Biochemist: The target is a GIY-YIG nuclease family protein from Bacteroidota.

Target sequence: MKTKKELKDQYKQMEFPMGVFQVKCTVNEKVLVDNSVDIESKWNRHRMELKFGNHKNKDLQSDWNNYGEDKFVVETLSVLKKSEEENVNYNKELKALQNLIIEERKIENTY

Starting nanobody sequence: DVQLQASGGGSVQAGGSLRLSCVASQNISSLYIMGWYRQVPGSQRERVALILRGRTQYAGSVEGRFTISRDNAKNSIYLQMNNLKPEDSAVYYCRAYDDKTYWGQGTQVTVSS

Structure prediction before any mutation:
């Protein structure tokens, strides 16, 4: 029988999805919409760039410095499962999906 | 421009099934995102299902009951709707997306108690 800790660790080992996500400032509801074949890895990259002060989006960097990390959340907007086909251009598919979601949800308050 | 023609709507009792079809006027590459949306009067159009190169996504309210599929040879997508409920009543629209959005004309689905 699995312990409570072992069940919790099992959930933590679930694969992170590929897809479209956003980094949201909870103070002003402003978002940076992005996509990745590995959302966790891409969020970690954003987070490190913001912590070191060298993120390319200056408005996001400024709000991060002013409000602090605990005011920002990552939200998955859409998951894209890997294809059974070979040689799929996931970057193109993810970009198309991201643009569709931005249009569909009328996301306008963006970094 | 892609033109889309949706059909297959109608009236059905709760628990029944319907199959919607949407035919595109041009050869749609496998890179197009295709989908079904629905709208009740006074509400915004909501996504029901998407398909992209065989990968599917569903609204939580229809998952397990609806199946989107695509036949590239016929430039068509389909929505098989099983175990229909009154809250599924809406005008259903098909959509194609490739840098631009293309909408079909709606087809009415009415589910009676």

The structures here are computed rather than measured, so every effect on binding is a prediction.

In the binder's CDR3, Y97 rests against target A96, N99 and L100. Does the Y97V mutant retain less affinity than the starting design?

Structural biologist: No, it is predicted to hold far more, and becomes the reference. Valine only grazes target A96 and L100, while binder Y32 settles against target K92, E93 and A96. Binder L52 and T101 lose contacts, but removing the bulky ring may let CDR1 sit better on the target helix.

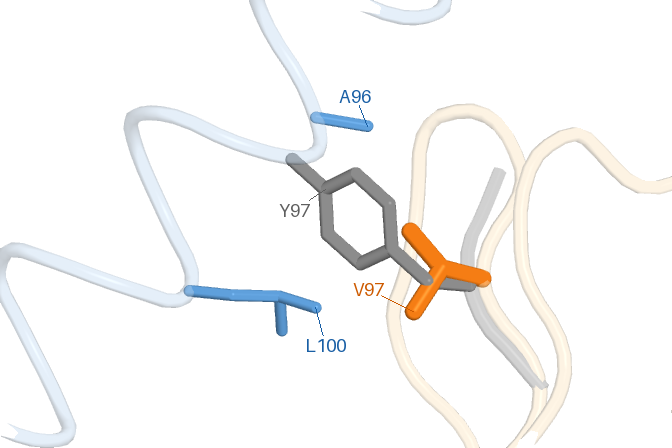
Y97V beside target A96 and L100, with the old binder overlaid on the new pose, the old side chain gray, the new one orange and target residues blue. Throughout, dashed lines are the polar contacts of just the one model drawn; the text follows the consensus of the predictions, so the two can differ.

Biochemist: In CDR2, R53 lies against target E85 and V88, and its backbone hydrogen-bonds to target S83. Could R53K weaken the interaction?

Structural biologist: Unlikely; predicted binding stays similar, so the reference stands. Lysine keeps the target S83 and V88 contacts, and the backbone of binder G54 picks up target E85. Another long, positive side chain seems acceptable beside this acidic loop.

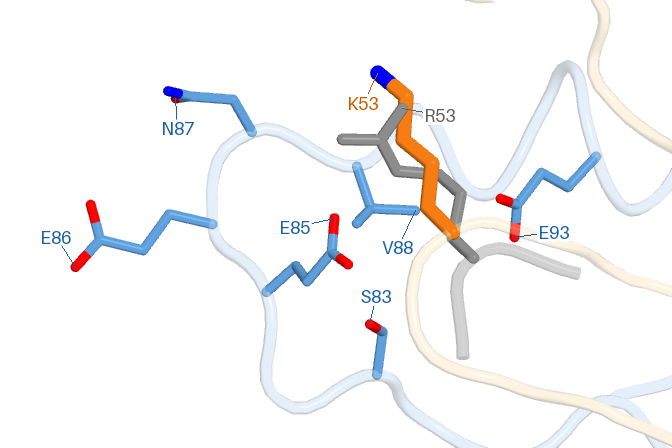
R53K with target S83, E85, V88 and E93.

Biochemist: I33, in CDR1, nestles against target A96, L97 and L100. Does I33Y tend to improve or spoil binding?

Structural biologist: It is predicted to spoil it badly. The mutant has no reliable placement, so I can only infer that a large ring with a polar tip fits poorly on this hydrophobic patch.

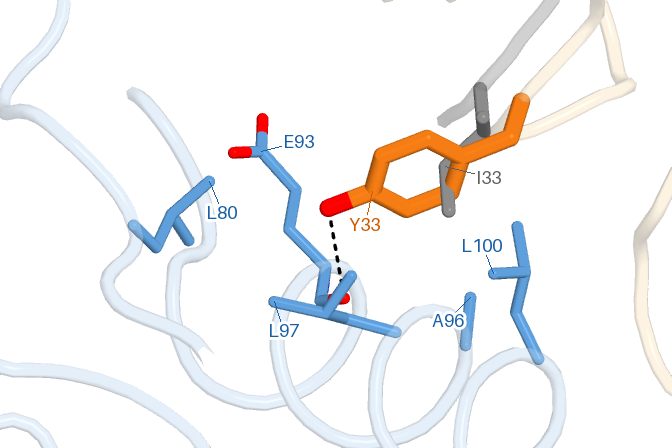
I33Y with target A96, L97 and L100.

Biochemist: Its neighbor Y32 covers target K92, E93 and A96. Does Y32I retain less affinity than the reference?

Structural biologist: Yes, it is expected to retain less. Isoleucine still meets target E93 and A96 but misses K92, which also loses its salt bridge to binder D99. Some CDR2 contacts go too. The ring's longer reach probably helps hold that lysine in place.

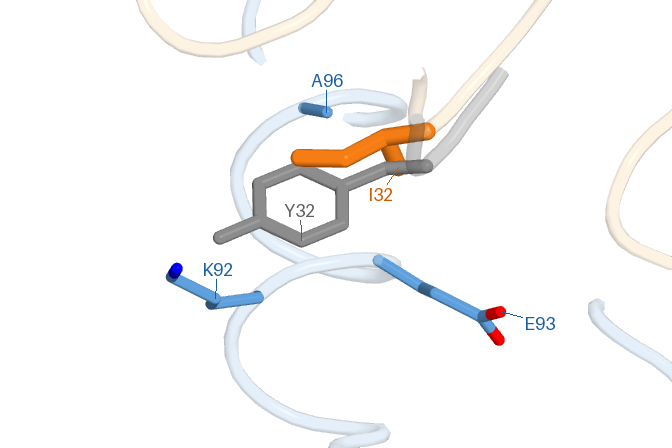
Y32I with target K92, E93 and A96.

Biochemist: R55, in CDR2, lies along target L80, K81 and S83, hydrogen-bonds to the K81 backbone and forms a salt bridge with E93. Could R55I weaken the interaction?

Structural biologist: Yes, the predicted loss is large. Isoleucine touches target L80, S83 and Y90 but makes neither polar link, and binder R53 slips off target S83 and V88. Arginine seems to tie the target's loop to its helix in a way hydrocarbon cannot.

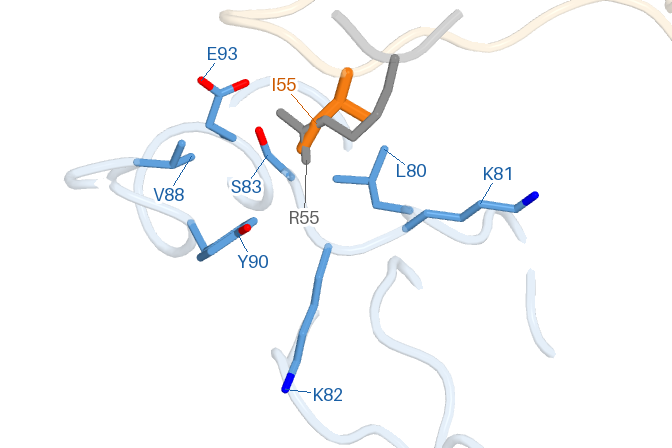
R55I with target L80, K81, S83, Y90 and E93.

Biochemist: In CDR3, R95 leans on target L100 and pairs with E103. Could you tell me whether R95K improves or spoils binding?

Structural biologist: It spoils it in the prediction. Lysine preserves the salt bridge but leaves target L100, suggesting that arginine's broad, flat end supplies useful packing as well as charge.

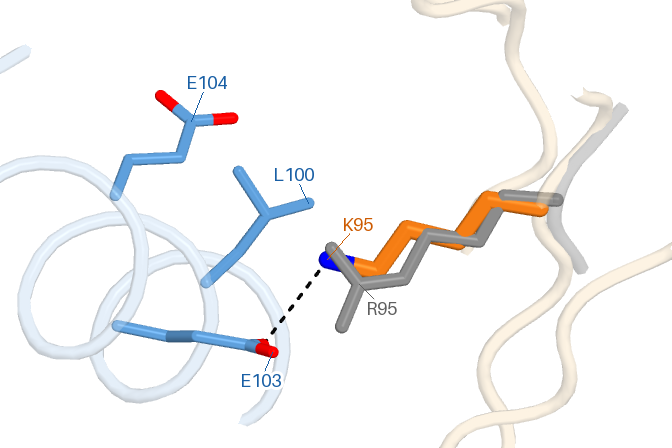
R95K with target L100, E103 and E104.

Biochemist: Does R95Y, replacing that same partner of target L100 and E103, retain less affinity?

Structural biologist: Yes, far less is predicted. Tyrosine touches target L100 but gives up the salt bridge, and the binder shifts, taking its I33 and L50 off that leucine. Together with the lysine mutant, this suggests the position needs both charge and packing.

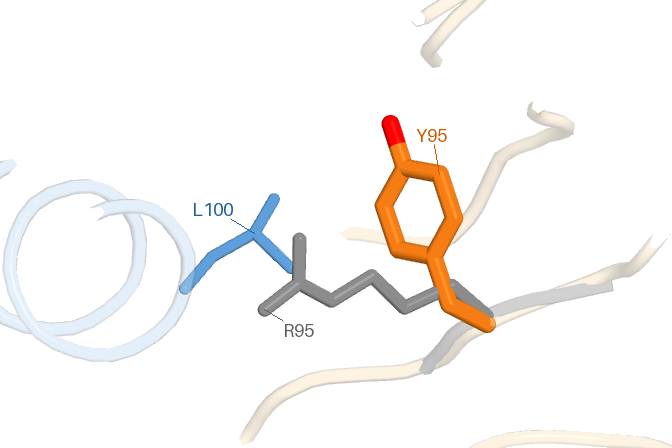
R95Y beside target L100, with the old binder overlaid on the new pose.

Biochemist: Back at binder R53, which meets target S83, E85 and V88, could R53L weaken the interaction?

Structural biologist: Yes, it is expected to weaken it greatly, and no trustworthy pose emerges. Since lysine is tolerated, the likely problem is putting a shorter, uncharged, greasy side chain beside a glutamate-rich loop.

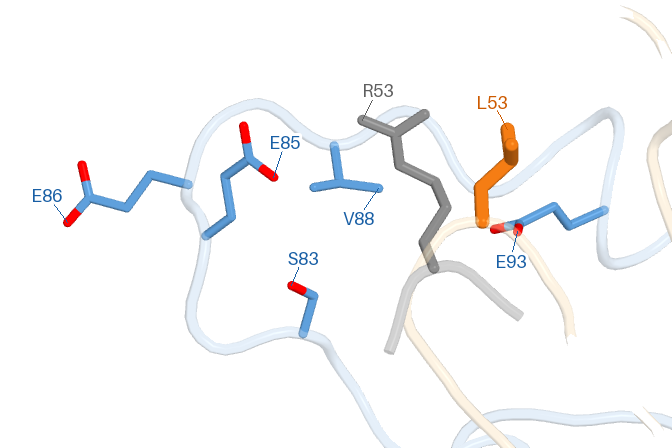
R53L with target S83, E85, V88 and E93.

Biochemist: G54, in CDR2, only brushes target E85. Does G54D tend to improve or spoil binding?

Structural biologist: It improves predicted binding, and joins Y97V in the reference. Aspartate rests on target S83 and hydrogen-bonds to it and to the E84 backbone, while binder R53 gives up its own bond to S83. The new bonds apparently outweigh repulsion from target E84 and E85.

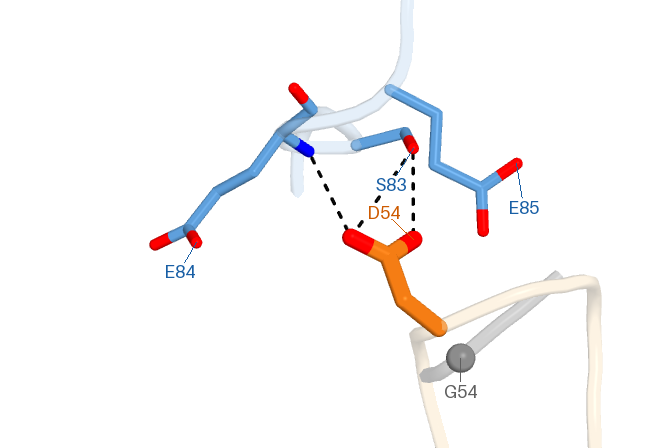
G54D with target S83, E84 and E85.

Biochemist: Binder R55 still touches target L80, K81 and S83 and pairs with E93. Does R55K retain less affinity than this reference?

Structural biologist: Yes, its computed affinity is far lower, with no dependable pose to inspect. Positive charge alone seems insufficient. Arginine's forked guanidinium group may be needed to reach the target's K81 backbone and E93 together.

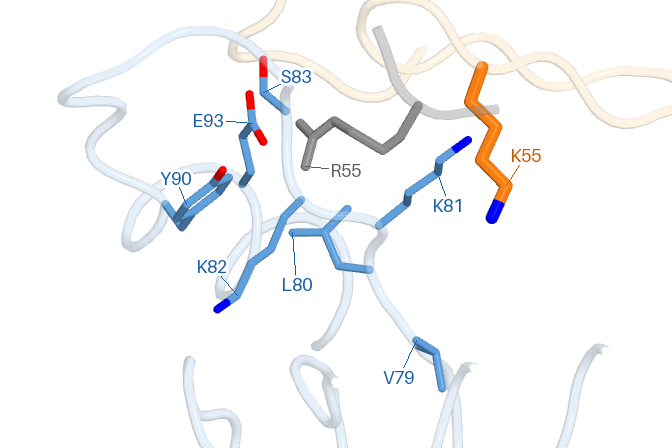
R55K with target L80, K81, S83 and E93.

Biochemist: Could R55L, at that same link between target K81 and E93, weaken the interaction?

Structural biologist: Yes, the prediction is much weaker. Leucine finds target M18, L80, K82 and Y90, but the backbone bond and salt bridge vanish, and binder I33 leaves target L97. The new packing appears a poor exchange.

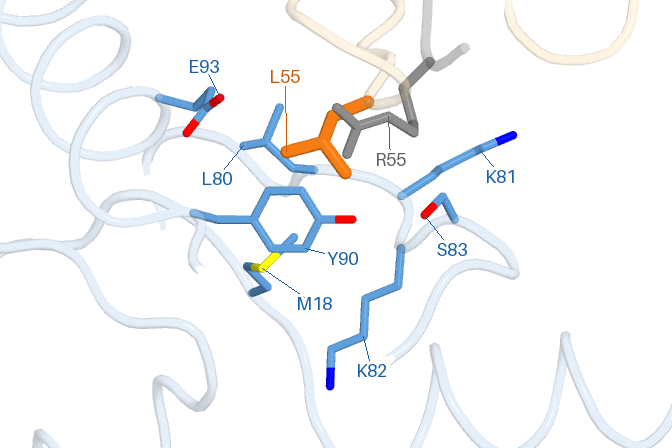
R55L with target M18, L80, K82, Y90 and E93.

Biochemist: L31, in CDR1, has no consistent contact with the target in the reference. Would you expect L31F to improve or spoil binding?

Structural biologist: It is predicted to improve it, so the reference now carries Y97V+G54D+L31F. Phenylalanine makes no lasting contact either, and the contacts do not explain the gain.

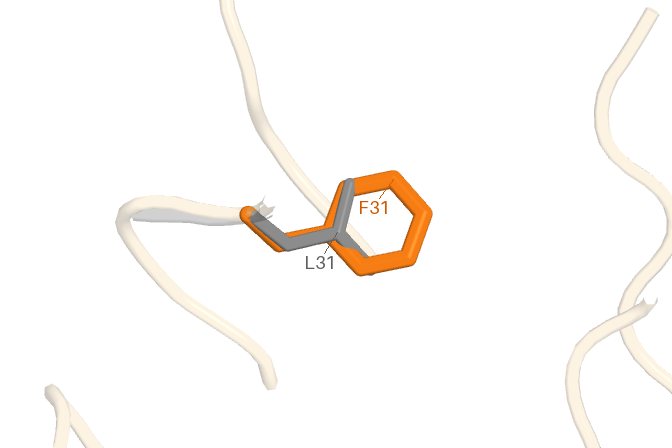
L31F, with no target residue near enough to draw.

Biochemist: Does R55E retain less affinity, given the arginine's contacts with target L80, K81, S83 and E93?

Structural biologist: Yes, far less in the prediction. Glutamate keeps target L80 and K81, even the backbone hydrogen bond, but cannot pair with E93. Binder R53 switches from target E85 to E93, which apparently fails to make up for the reversed charge.

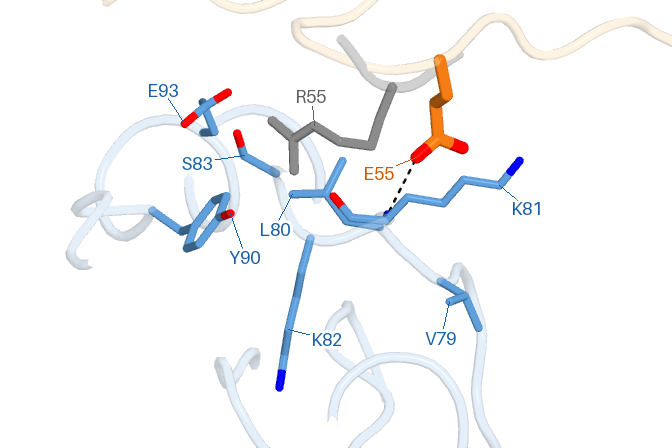
R55E with target L80, K81, S83 and E93.

Biochemist: Binder D54 hydrogen-bonds to target S83 and the E84 backbone, close to the negative charges of E84 and E85. Could D54N weaken the interaction?

Structural biologist: Yes, a large loss is predicted. Asparagine removes the repulsion but trades those bonds for a hydrogen bond to target E85. Aspartate probably suits the loop because both its side-chain oxygens accept hydrogen bonds, whereas asparagine swaps one for a donor.

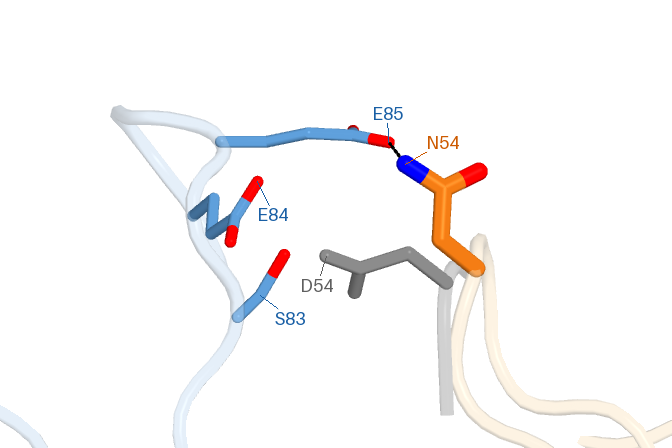
D54N with target S83, E84 and E85.

Biochemist: With binder D54 and F31 now present, R55 still connects target K81 and E93. Does R55I improve or spoil binding in this setting?

Structural biologist: It again spoils predicted binding severely. Isoleucine touches only target L80 and Y90, binder D54 loses its bond to the target E84 backbone, and binder R53 moves from target E85 to E93. R55 may therefore also keep its neighbors in position.

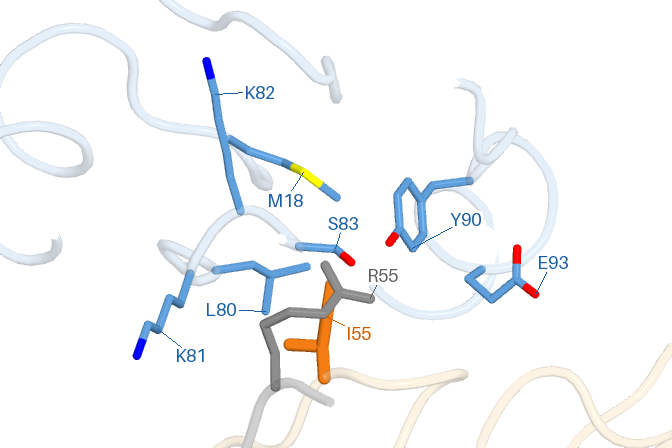
R55I with target L80, K81, Y90 and E93.

Biochemist: Q57, in CDR2, hydrogen-bonds to S78 and the V79 backbone on a target strand. Does Q57W retain less affinity?

Structural biologist: Yes, it is modeled to retain less. Tryptophan lies against target L80 without those bonds, and binder L52 loses its contact with that leucine. The strand seems better served by a slim amide than by a bulky ring.

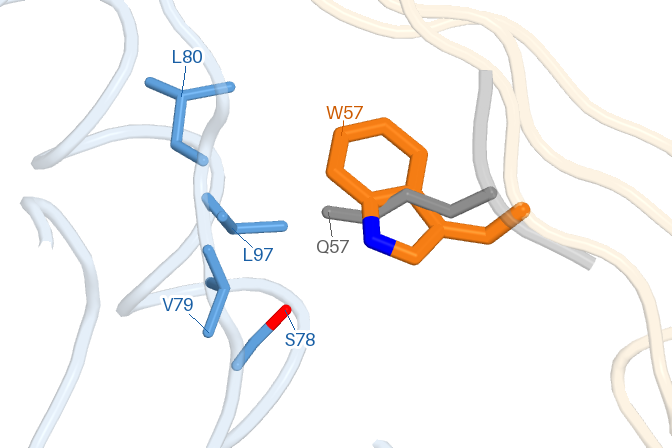
Q57W with target S78, V79, L80 and L97.

Biochemist: Which design comes out best overall?

Structural biologist: Y97V+G54D+L31F, which is predicted to bind far better than the starting nanobody.

Final sequence: DVQLQASGGGSVQAGGSLRLSCVASQNISSFYIMGWYRQVPGSQRERVALILRDRTQYAGSVEGRFTISRDNAKNSIYLQMNNLKPEDSAVYYCRAVDDKTYWGQGTQVTVSS

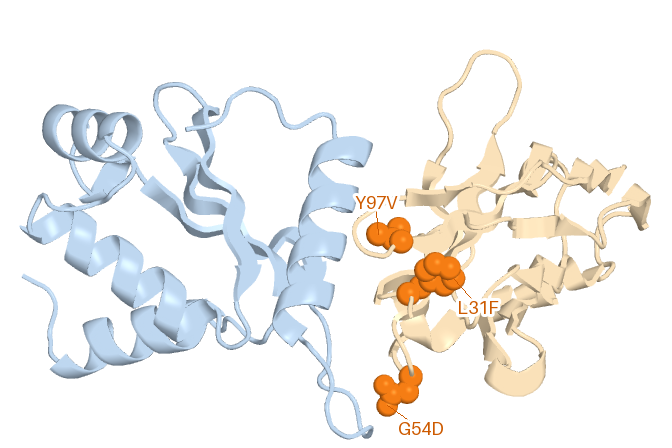
The final complex, with the target pale blue, the binder pale orange and the side chains from L31F, G54D and Y97V as orange spheres.

Biochemist: What does this target want from a binder?

Structural biologist: The predictions favor a polar CDR2 fitted closely to the target's loop and strand. That means arginine at 55 to join target K81 and E93, aspartate at 54 to accept hydrogen bonds, arginine or lysine at 53, and glutamine at 57. Against the target helix, they favor binder Y32 for reach, I33 for compact hydrophobic packing, R95 for charge and packing together, and a small valine at 97. Phenylalanine at binder position 31 helps for reasons that remain unclear.

They argue against bulky rings at binder positions 33, 57, 95 and 97, greasy replacements at 53 or 55, and negative charge at 55. Even the conservative R55K, R95K and D54N lower predicted affinity, so side-chain shape and hydrogen-bonding pattern appear to matter alongside charge.